The starting design was a 65-residue minibinder that laid two helices against a loop near the N-terminus of the target sequence, from a gammaproteobacterial tRNA(Ile)-lysidine ligase.

Target: MAGQHETTVAWPVWQTPLALPAGLGTVQLVPGGELRRPREEESVSIRFKAPGVLHIVGRNGGRKLKKIWQEQGIPPWRRDTTPLLFYGETLIAAAGVFVTREGAAEDKEGVSLVWHA

Starting binder: SAEIDRMIAELEEILLKLQTMQFEARERYAGDRERLRRLDAMYSRMIAIVGRMLKRLMREREREQ

Computed backbone of the complex, before any changes:
Amino acid sequence: MAGQHETTVAWPVWQTPLALPAGLGTVQLVPGGELRRPREEESVSIRFKAPGVLHIVGRNGGRKLKKIWQEQGIPPWRRDTTPLLFYGETLIAAAGVFVTREGAAEDKEGVSLVWHA
Amino acid sequence: SAEIDRMIAELEEILLKLQTMQFEARERYAGDRERLRRLDAMYSRMIAIVGRMLKRLMREREREQ
């Protein structure tokens, strides 16, 4: 069942592709895009759950992930498999769905999260 | 250099393979805790080694610019 599998995949070298579990393919952080780059001290990981109130680019106010999934039209059976990018404990982006305000690039040196399922 | 770029690409492929094999081992040996513990630790060590090599090469590539 989706709620019992490992939910944190370490991304030791964020400049290279990362394999995902359960046949979910790979992710990459490619140059050019709206995400800020990880800072040197920030660990990078992929997870499939994110607790708490989130603030996404393009929307006012905060809301929990379930509400964001509903607003973005993501059906329930795809929510557990959508890669969530974290720098440290901060949610940065959901692949192909949204960017958080904490994850938004402040300059031209941004990256994009690409998922090859 | 083109040589450094090729070395990086080869290590990236190896890293992806190791990660995939680690996931497969977790699924295959979920019922054999001791074997899984040994295999998972082995893959983690190899991943760390390859990761350090990649980071070193990427720093060298930046110096060439």

On the binder's first helix, E12, L16 and F23 covered the target from T16 to P21, while Q19 hydrogen-bonded to the backbone of target A19. On the second, L54, K55 and M58 met target V13, Q15 and T16. All structures and changes in binding here were computed, not measured. Substitutions always refer to the binder, and each round was compared with the baseline, the best design up to then.

## Round 1: F23H

Binder F23 rested against target A19, L20 and P21. With histidine there, predicted binding rose sharply, making this the baseline. H23 kept those contacts and added a hydrogen bond to the target A19 backbone. Binder E27 also gained one to the target A22 backbone, while binder E12 lost target P17. A ring that can both pack and hydrogen-bond probably suits a loop with exposed backbone.

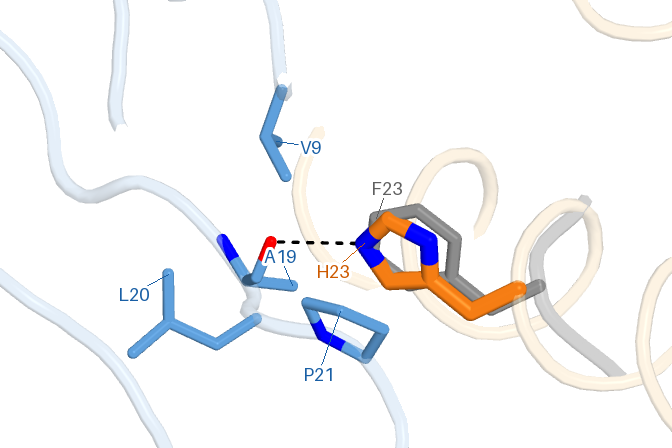
F23H beside target V9, A19, L20 and P21, with the old side chain gray, the new one orange and target residues blue. Here and below, any dashes link polar atoms that lie close in one sampled model; the discussion ignores those that don't recur across predictions.

## Round 2: E12H and K55W

Binder E12 touched target T16, and binder K55 lay against target V13 while hydrogen-bonding to the neighboring P12 backbone. The predicted effect was a large reduction in binding. The variant could not be placed reliably, so its contacts offered no explanation.

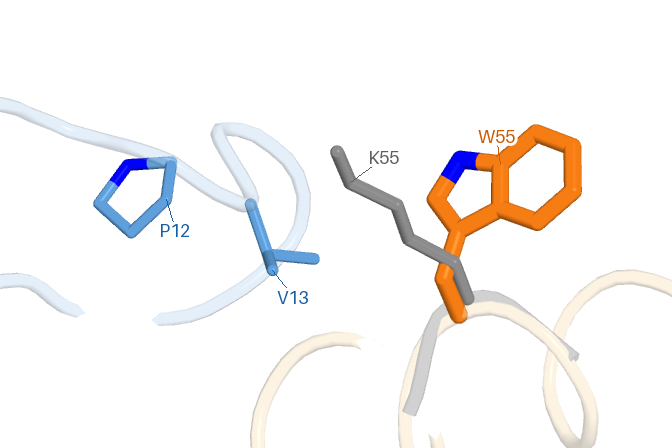
K55W laid onto the earlier pose, near target P12 and V13.

## Round 3: T20I

Binder T20 only grazed target A19. With isoleucine in place, the target was predicted to be engaged about as well as before, and the baseline stayed. The contact remained marginal, suggesting a position at the interface's edge.

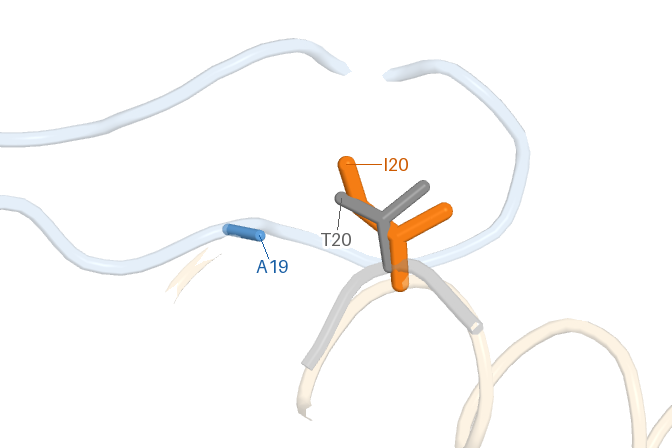
T20I beside target A19.

## Round 4: Q19Y

Binder Q19 hydrogen-bonded to the target A19 backbone. The computed consequence of tyrosine was a large loss of binding. No dependable pose emerged, but a bulky ring plausibly cannot reproduce the amide's bond.

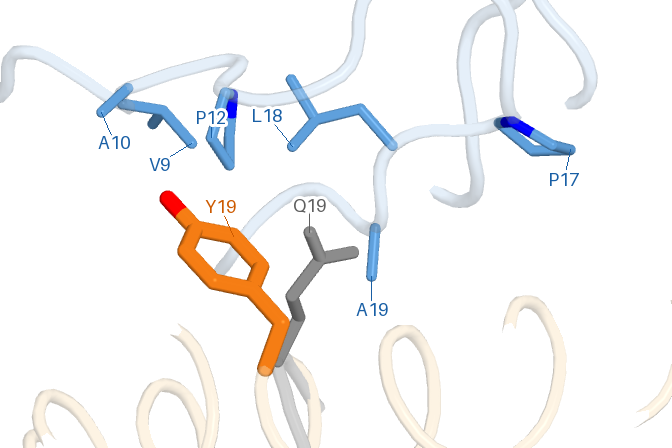
Q19Y laid onto the earlier pose, near target P17, L18 and A19.

## Round 5: G51V

Binder G51, on the second helix, hardly reached target V13. Valine sent predicted binding up and was carried forward. It nestled against target P12 and V13, although binder K55 lost its bond to the P12 backbone. Filling a gap beside nonpolar side chains likely outweighed that loss.

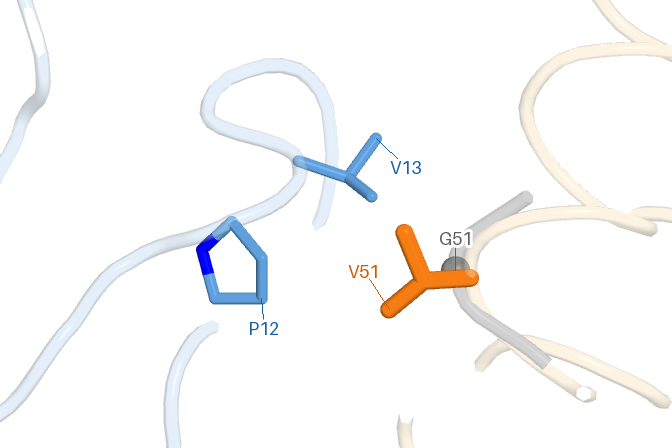
G51V beside target P12 and V13.

## Round 6: E27K and L54H

Binder E27 hydrogen-bonded to the target A22 backbone, and binder L54 brushed target T16. Judged against the baseline, the pair greatly reduced predicted binding. The pose was uncertain, and either the charge reversal or the more polar ring could have been responsible.

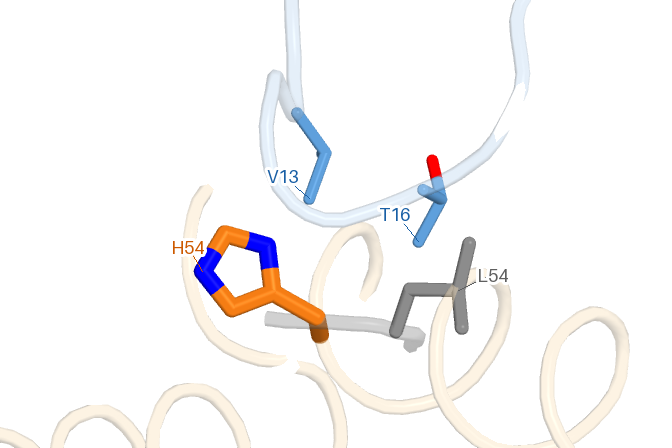
L54H beside target V13 and T16.

## Round 7: H23W and M58T

Binder H23 held target A19 through P21, and binder M58 met target V13 and Q15. With both replaced, modelled engagement was far worse. W23 kept the backbone bond and reached target T7 and V9, whereas T58 only skimmed target Q15. Lost packing at position 58 may have mattered, but neither substitution was isolated.

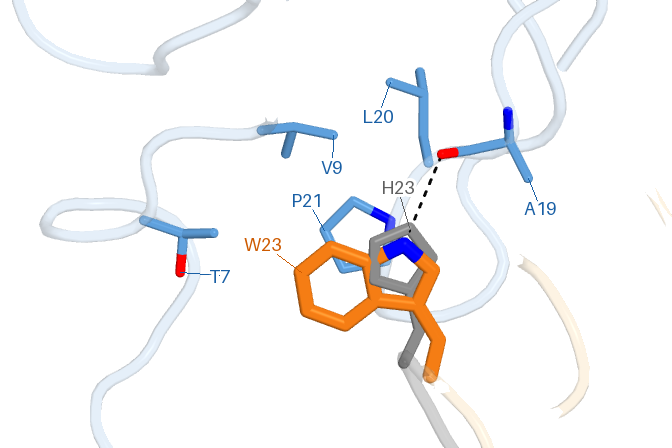
H23W among target T7, V9, A19, L20 and P21.

## Round 8: L54V

Binder L54 made light contact with target T16. Valine made essentially no difference to predicted binding, so leucine stayed. V54 grazed target V13 and T16, and binder E12 regained target P17. Shortening a loosely engaged side chain apparently cost little.

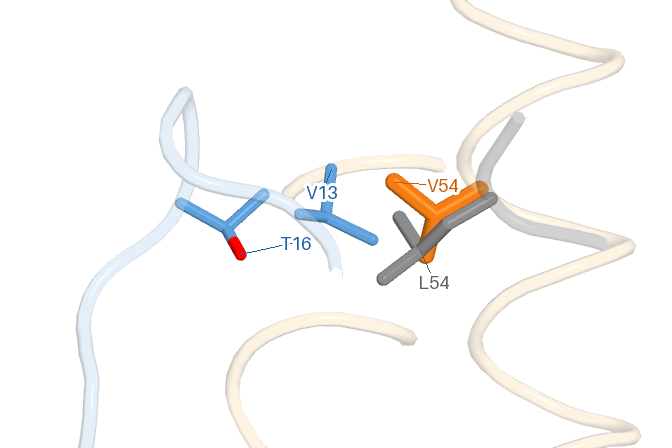
L54V beside target V13 and T16.

## Round 9: L16I and H23V

Binder L16 covered target P17, L18 and A19, with binder H23 continuing to P21. Predicted binding fell far below the baseline. There was no trustworthy pose, though valine lacks histidine's hydrogen-bonding groups, and both new side chains branch near the backbone, which helices tend to disfavor.

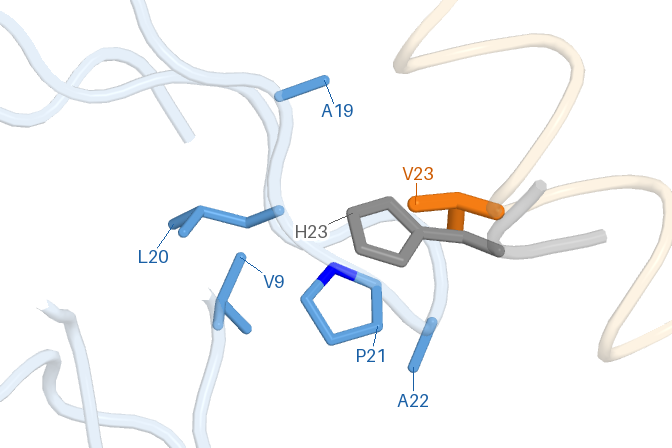
H23V near target A19, L20, P21 and A22.

## Round 10: L15I and L54E

Binder L15 and L54 each brushed target T16. The effect of replacing both was a steep reduction in predicted binding. The binder's placement was unresolved. A charge near nonpolar target V13 might be costly, but the isoleucine could also have contributed.

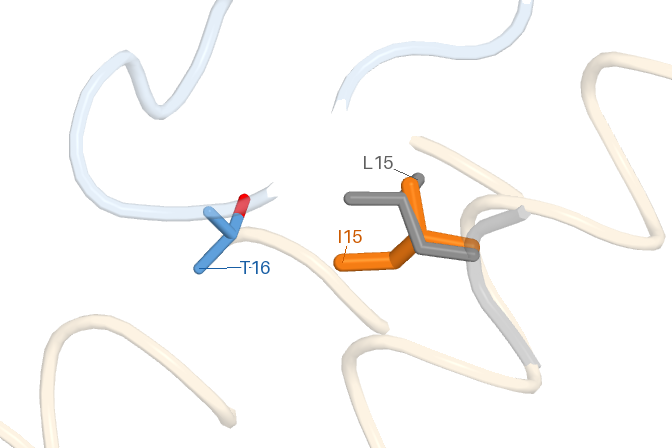
L15I laid onto the earlier pose, near target T16.

## Round 11: V51N

Binder V51 sat against target P12 and V13. With asparagine there, the target was predicted to be held far more weakly. No reliable pose was available, but a polar amide probably suits this nonpolar patch poorly, despite being similar in size to valine.

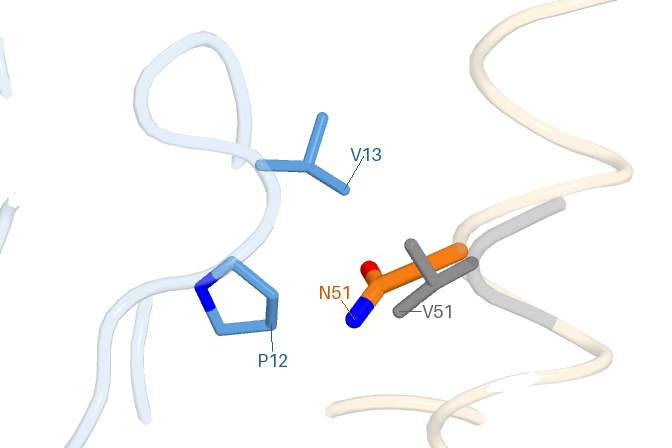
V51N laid onto the earlier pose, near target P12 and V13.

## Round 12: Q19F

Binder Q19 offered its amide to the target A19 backbone. Phenylalanine brought a large loss in predicted binding. As with tyrosine, the pose was uncertain, consistent with a need for a slender hydrogen-bonding side chain.

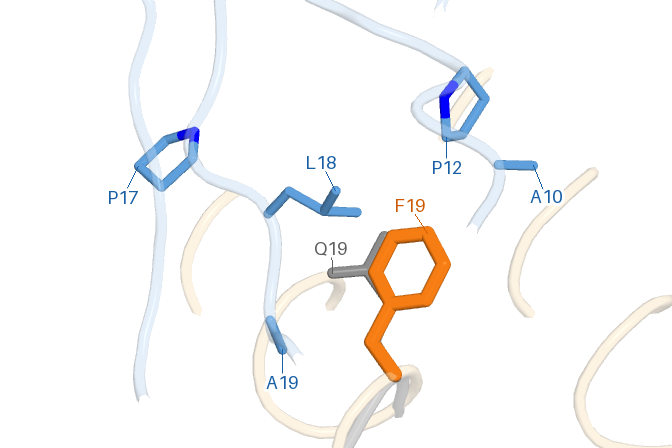
Q19F laid onto the earlier pose, near target P17, L18 and A19.

## Round 13: L15Y and H23W

Binder L15 skimmed target T16, while binder H23 lay along target A19 through P21. Computed binding went down sharply. Y15 made only glancing contacts, and W23 met target V9, L20 and P21 without bonding to A19. That missing bond may have hurt, although round 7 fared badly with it intact.

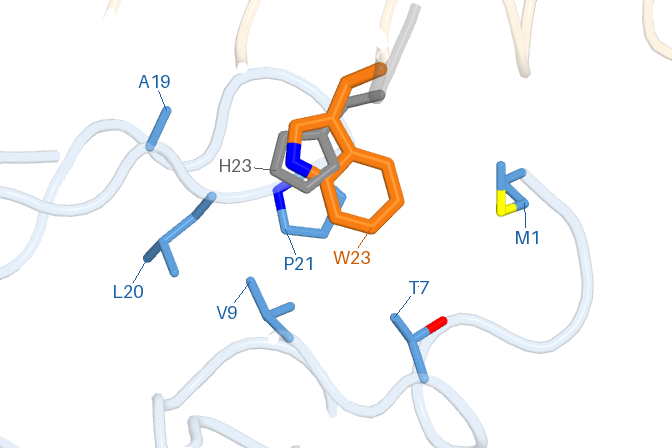
H23W among target V9, A19, L20 and P21.

## Round 14: L54Y

Binder L54 just reached target T16. Judged against the baseline, tyrosine reduced predicted binding. Y54 settled against target V13 and T16, but binder M58 lost target V13 and Q15. The ring seemingly made its contacts at its neighbor's expense.

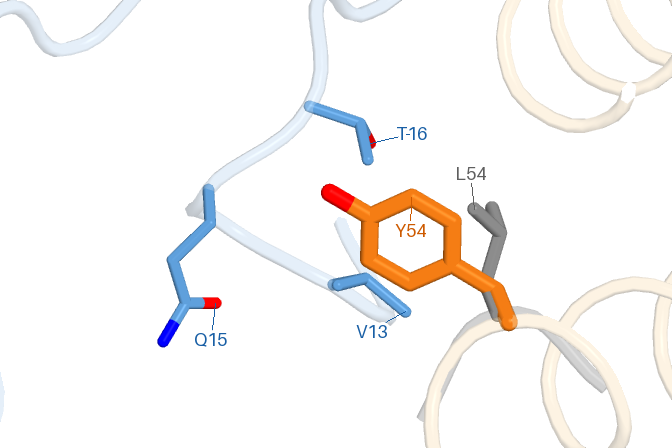
L54Y beside target V13, Q15 and T16.

## Round 15: H23N

Binder H23 combined a backbone bond with packing across target A19, L20 and P21. With asparagine in place, modelled engagement was worse. N23 bonded to the backbones of target A19 and L20 but kept packing only at P21, and binder L16 lost target L18. Extra hydrogen bonding apparently could not replace the ring's surface.

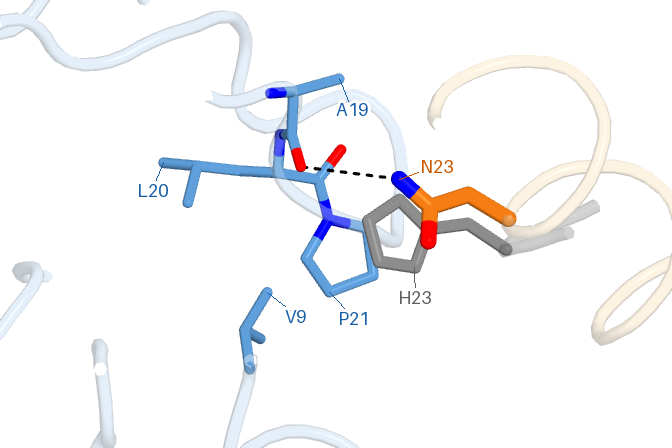
H23N beside target V9, A19, L20 and P21.

## Round 16: L15Y

Binder L15 had only a faint contact with target T16. Tyrosine alone caused a large loss in predicted binding. Y15 leaned on target P12, and binder Q19 gained packing against target A19, so the contacts did not explain the result. It did mean that round 13 could not be blamed simply on tryptophan.

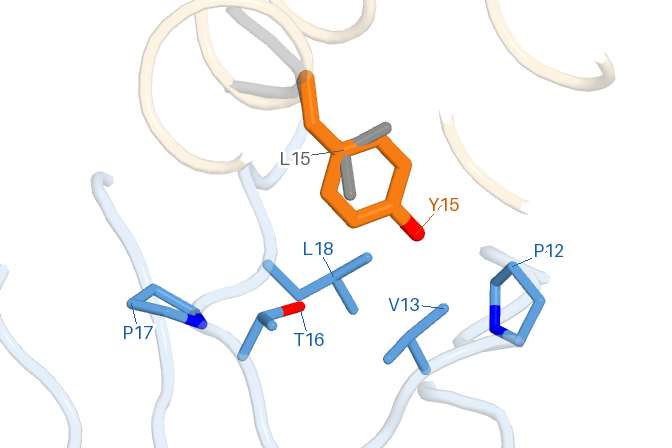
L15Y among target P12, V13, T16, P17 and L18.

## Round 17: L16V and Q19M

Binder L16 spanned target P17 through A19, where binder Q19 made its backbone bond. Predicted binding dropped far below the baseline. No pose could be trusted, but valine's shorter reach and the loss of glutamine's amide were both plausible causes.

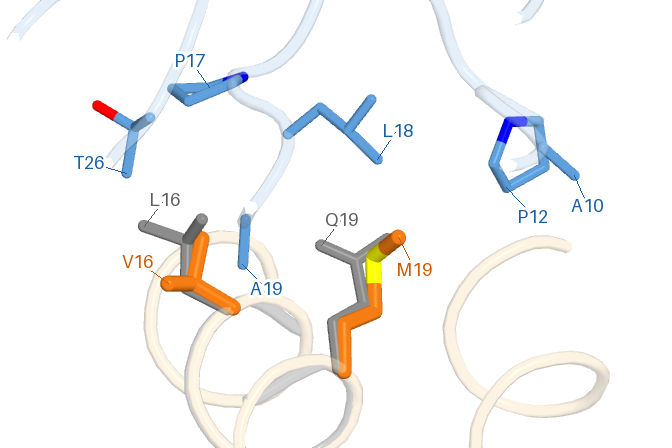
L16V and Q19M laid onto the earlier pose, near target P17, L18 and A19.

## Round 18: E12S and M58L

Binder E12 touched target T16, and binder M58 rested on target V13 and Q15. The predicted effect was an improvement, and both substitutions joined the baseline. S12 kept target T16, L58 kept only target Q15, and binder L54 gained target V13. The second helix may have seated better, but the credit belonged to the pair.

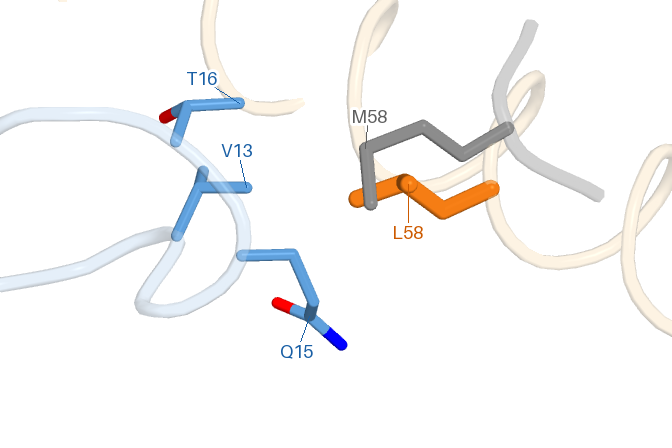
M58L beside target V13, Q15 and T16.

## Round 19: Q19L and H23I

Binder Q19 and H23 both hydrogen-bonded to the target A19 backbone. With both made nonpolar, the target was predicted to be engaged less well. I23 preserved the packing, L19 only grazed target P17 through A19, and binder L15 gained target V13. Losing the backbone bonds was the likely cost.

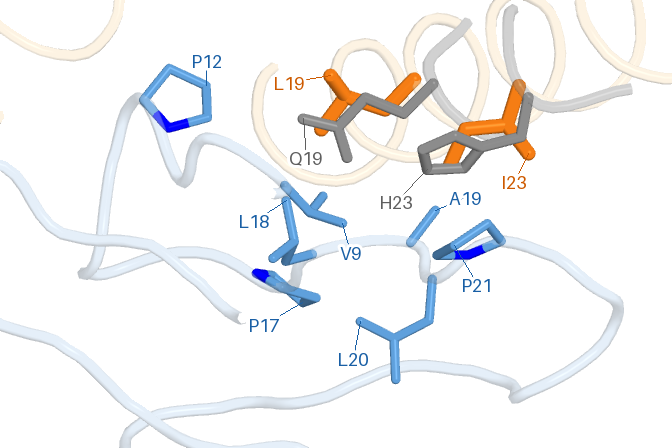
H23I and Q19L along target P17 through P21.

## The best design and what the target favors

The best design came from round 18. It carried E12S, F23H, G51V and M58L, had a confidently modelled interface, and was predicted to bind far better than the start.

Final binder: SAEIDRMIAELSEILLKLQTMQHEARERYAGDRERLRRLDAMYSRMIAIVVRMLKRLLREREREQ

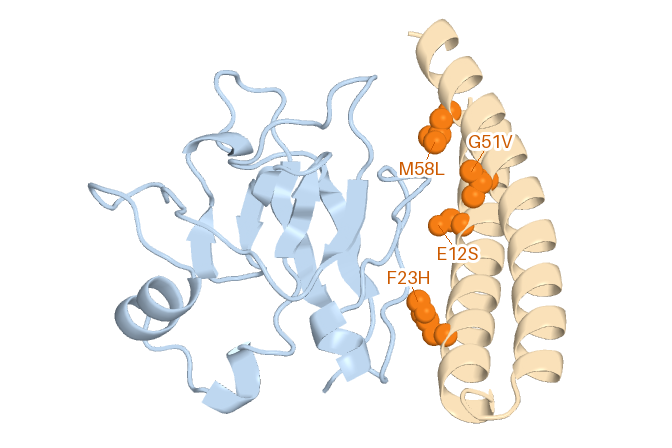
The whole final complex, with the target pale blue, the binder pale orange and side chains that differ from the start as orange spheres.

The predictions favored a binder that hydrogen-bonds to the target loop's backbone while covering its nonpolar side chains. On the first helix, that meant Q19 and H23 bonding to target A19, E27 bonding to target A22, and L16 lying across target P17 through A19, although L16 and E27 were never changed alone. Histidine, offering both a compact ring and a polar group, outranked phenylalanine and asparagine at position 23.

On the second helix, the predictions favored modest aliphatic side chains: V51 against target P12 and V13, leucine or valine at 54, and L58 against target Q15, the last tested only together with S12 on the first helix. Binder K55 also stayed against target V13. The clearest things to avoid in the binder, by these predictions, were aromatic rings at 19, tyrosine at 15 or 54, and a polar amide at 51.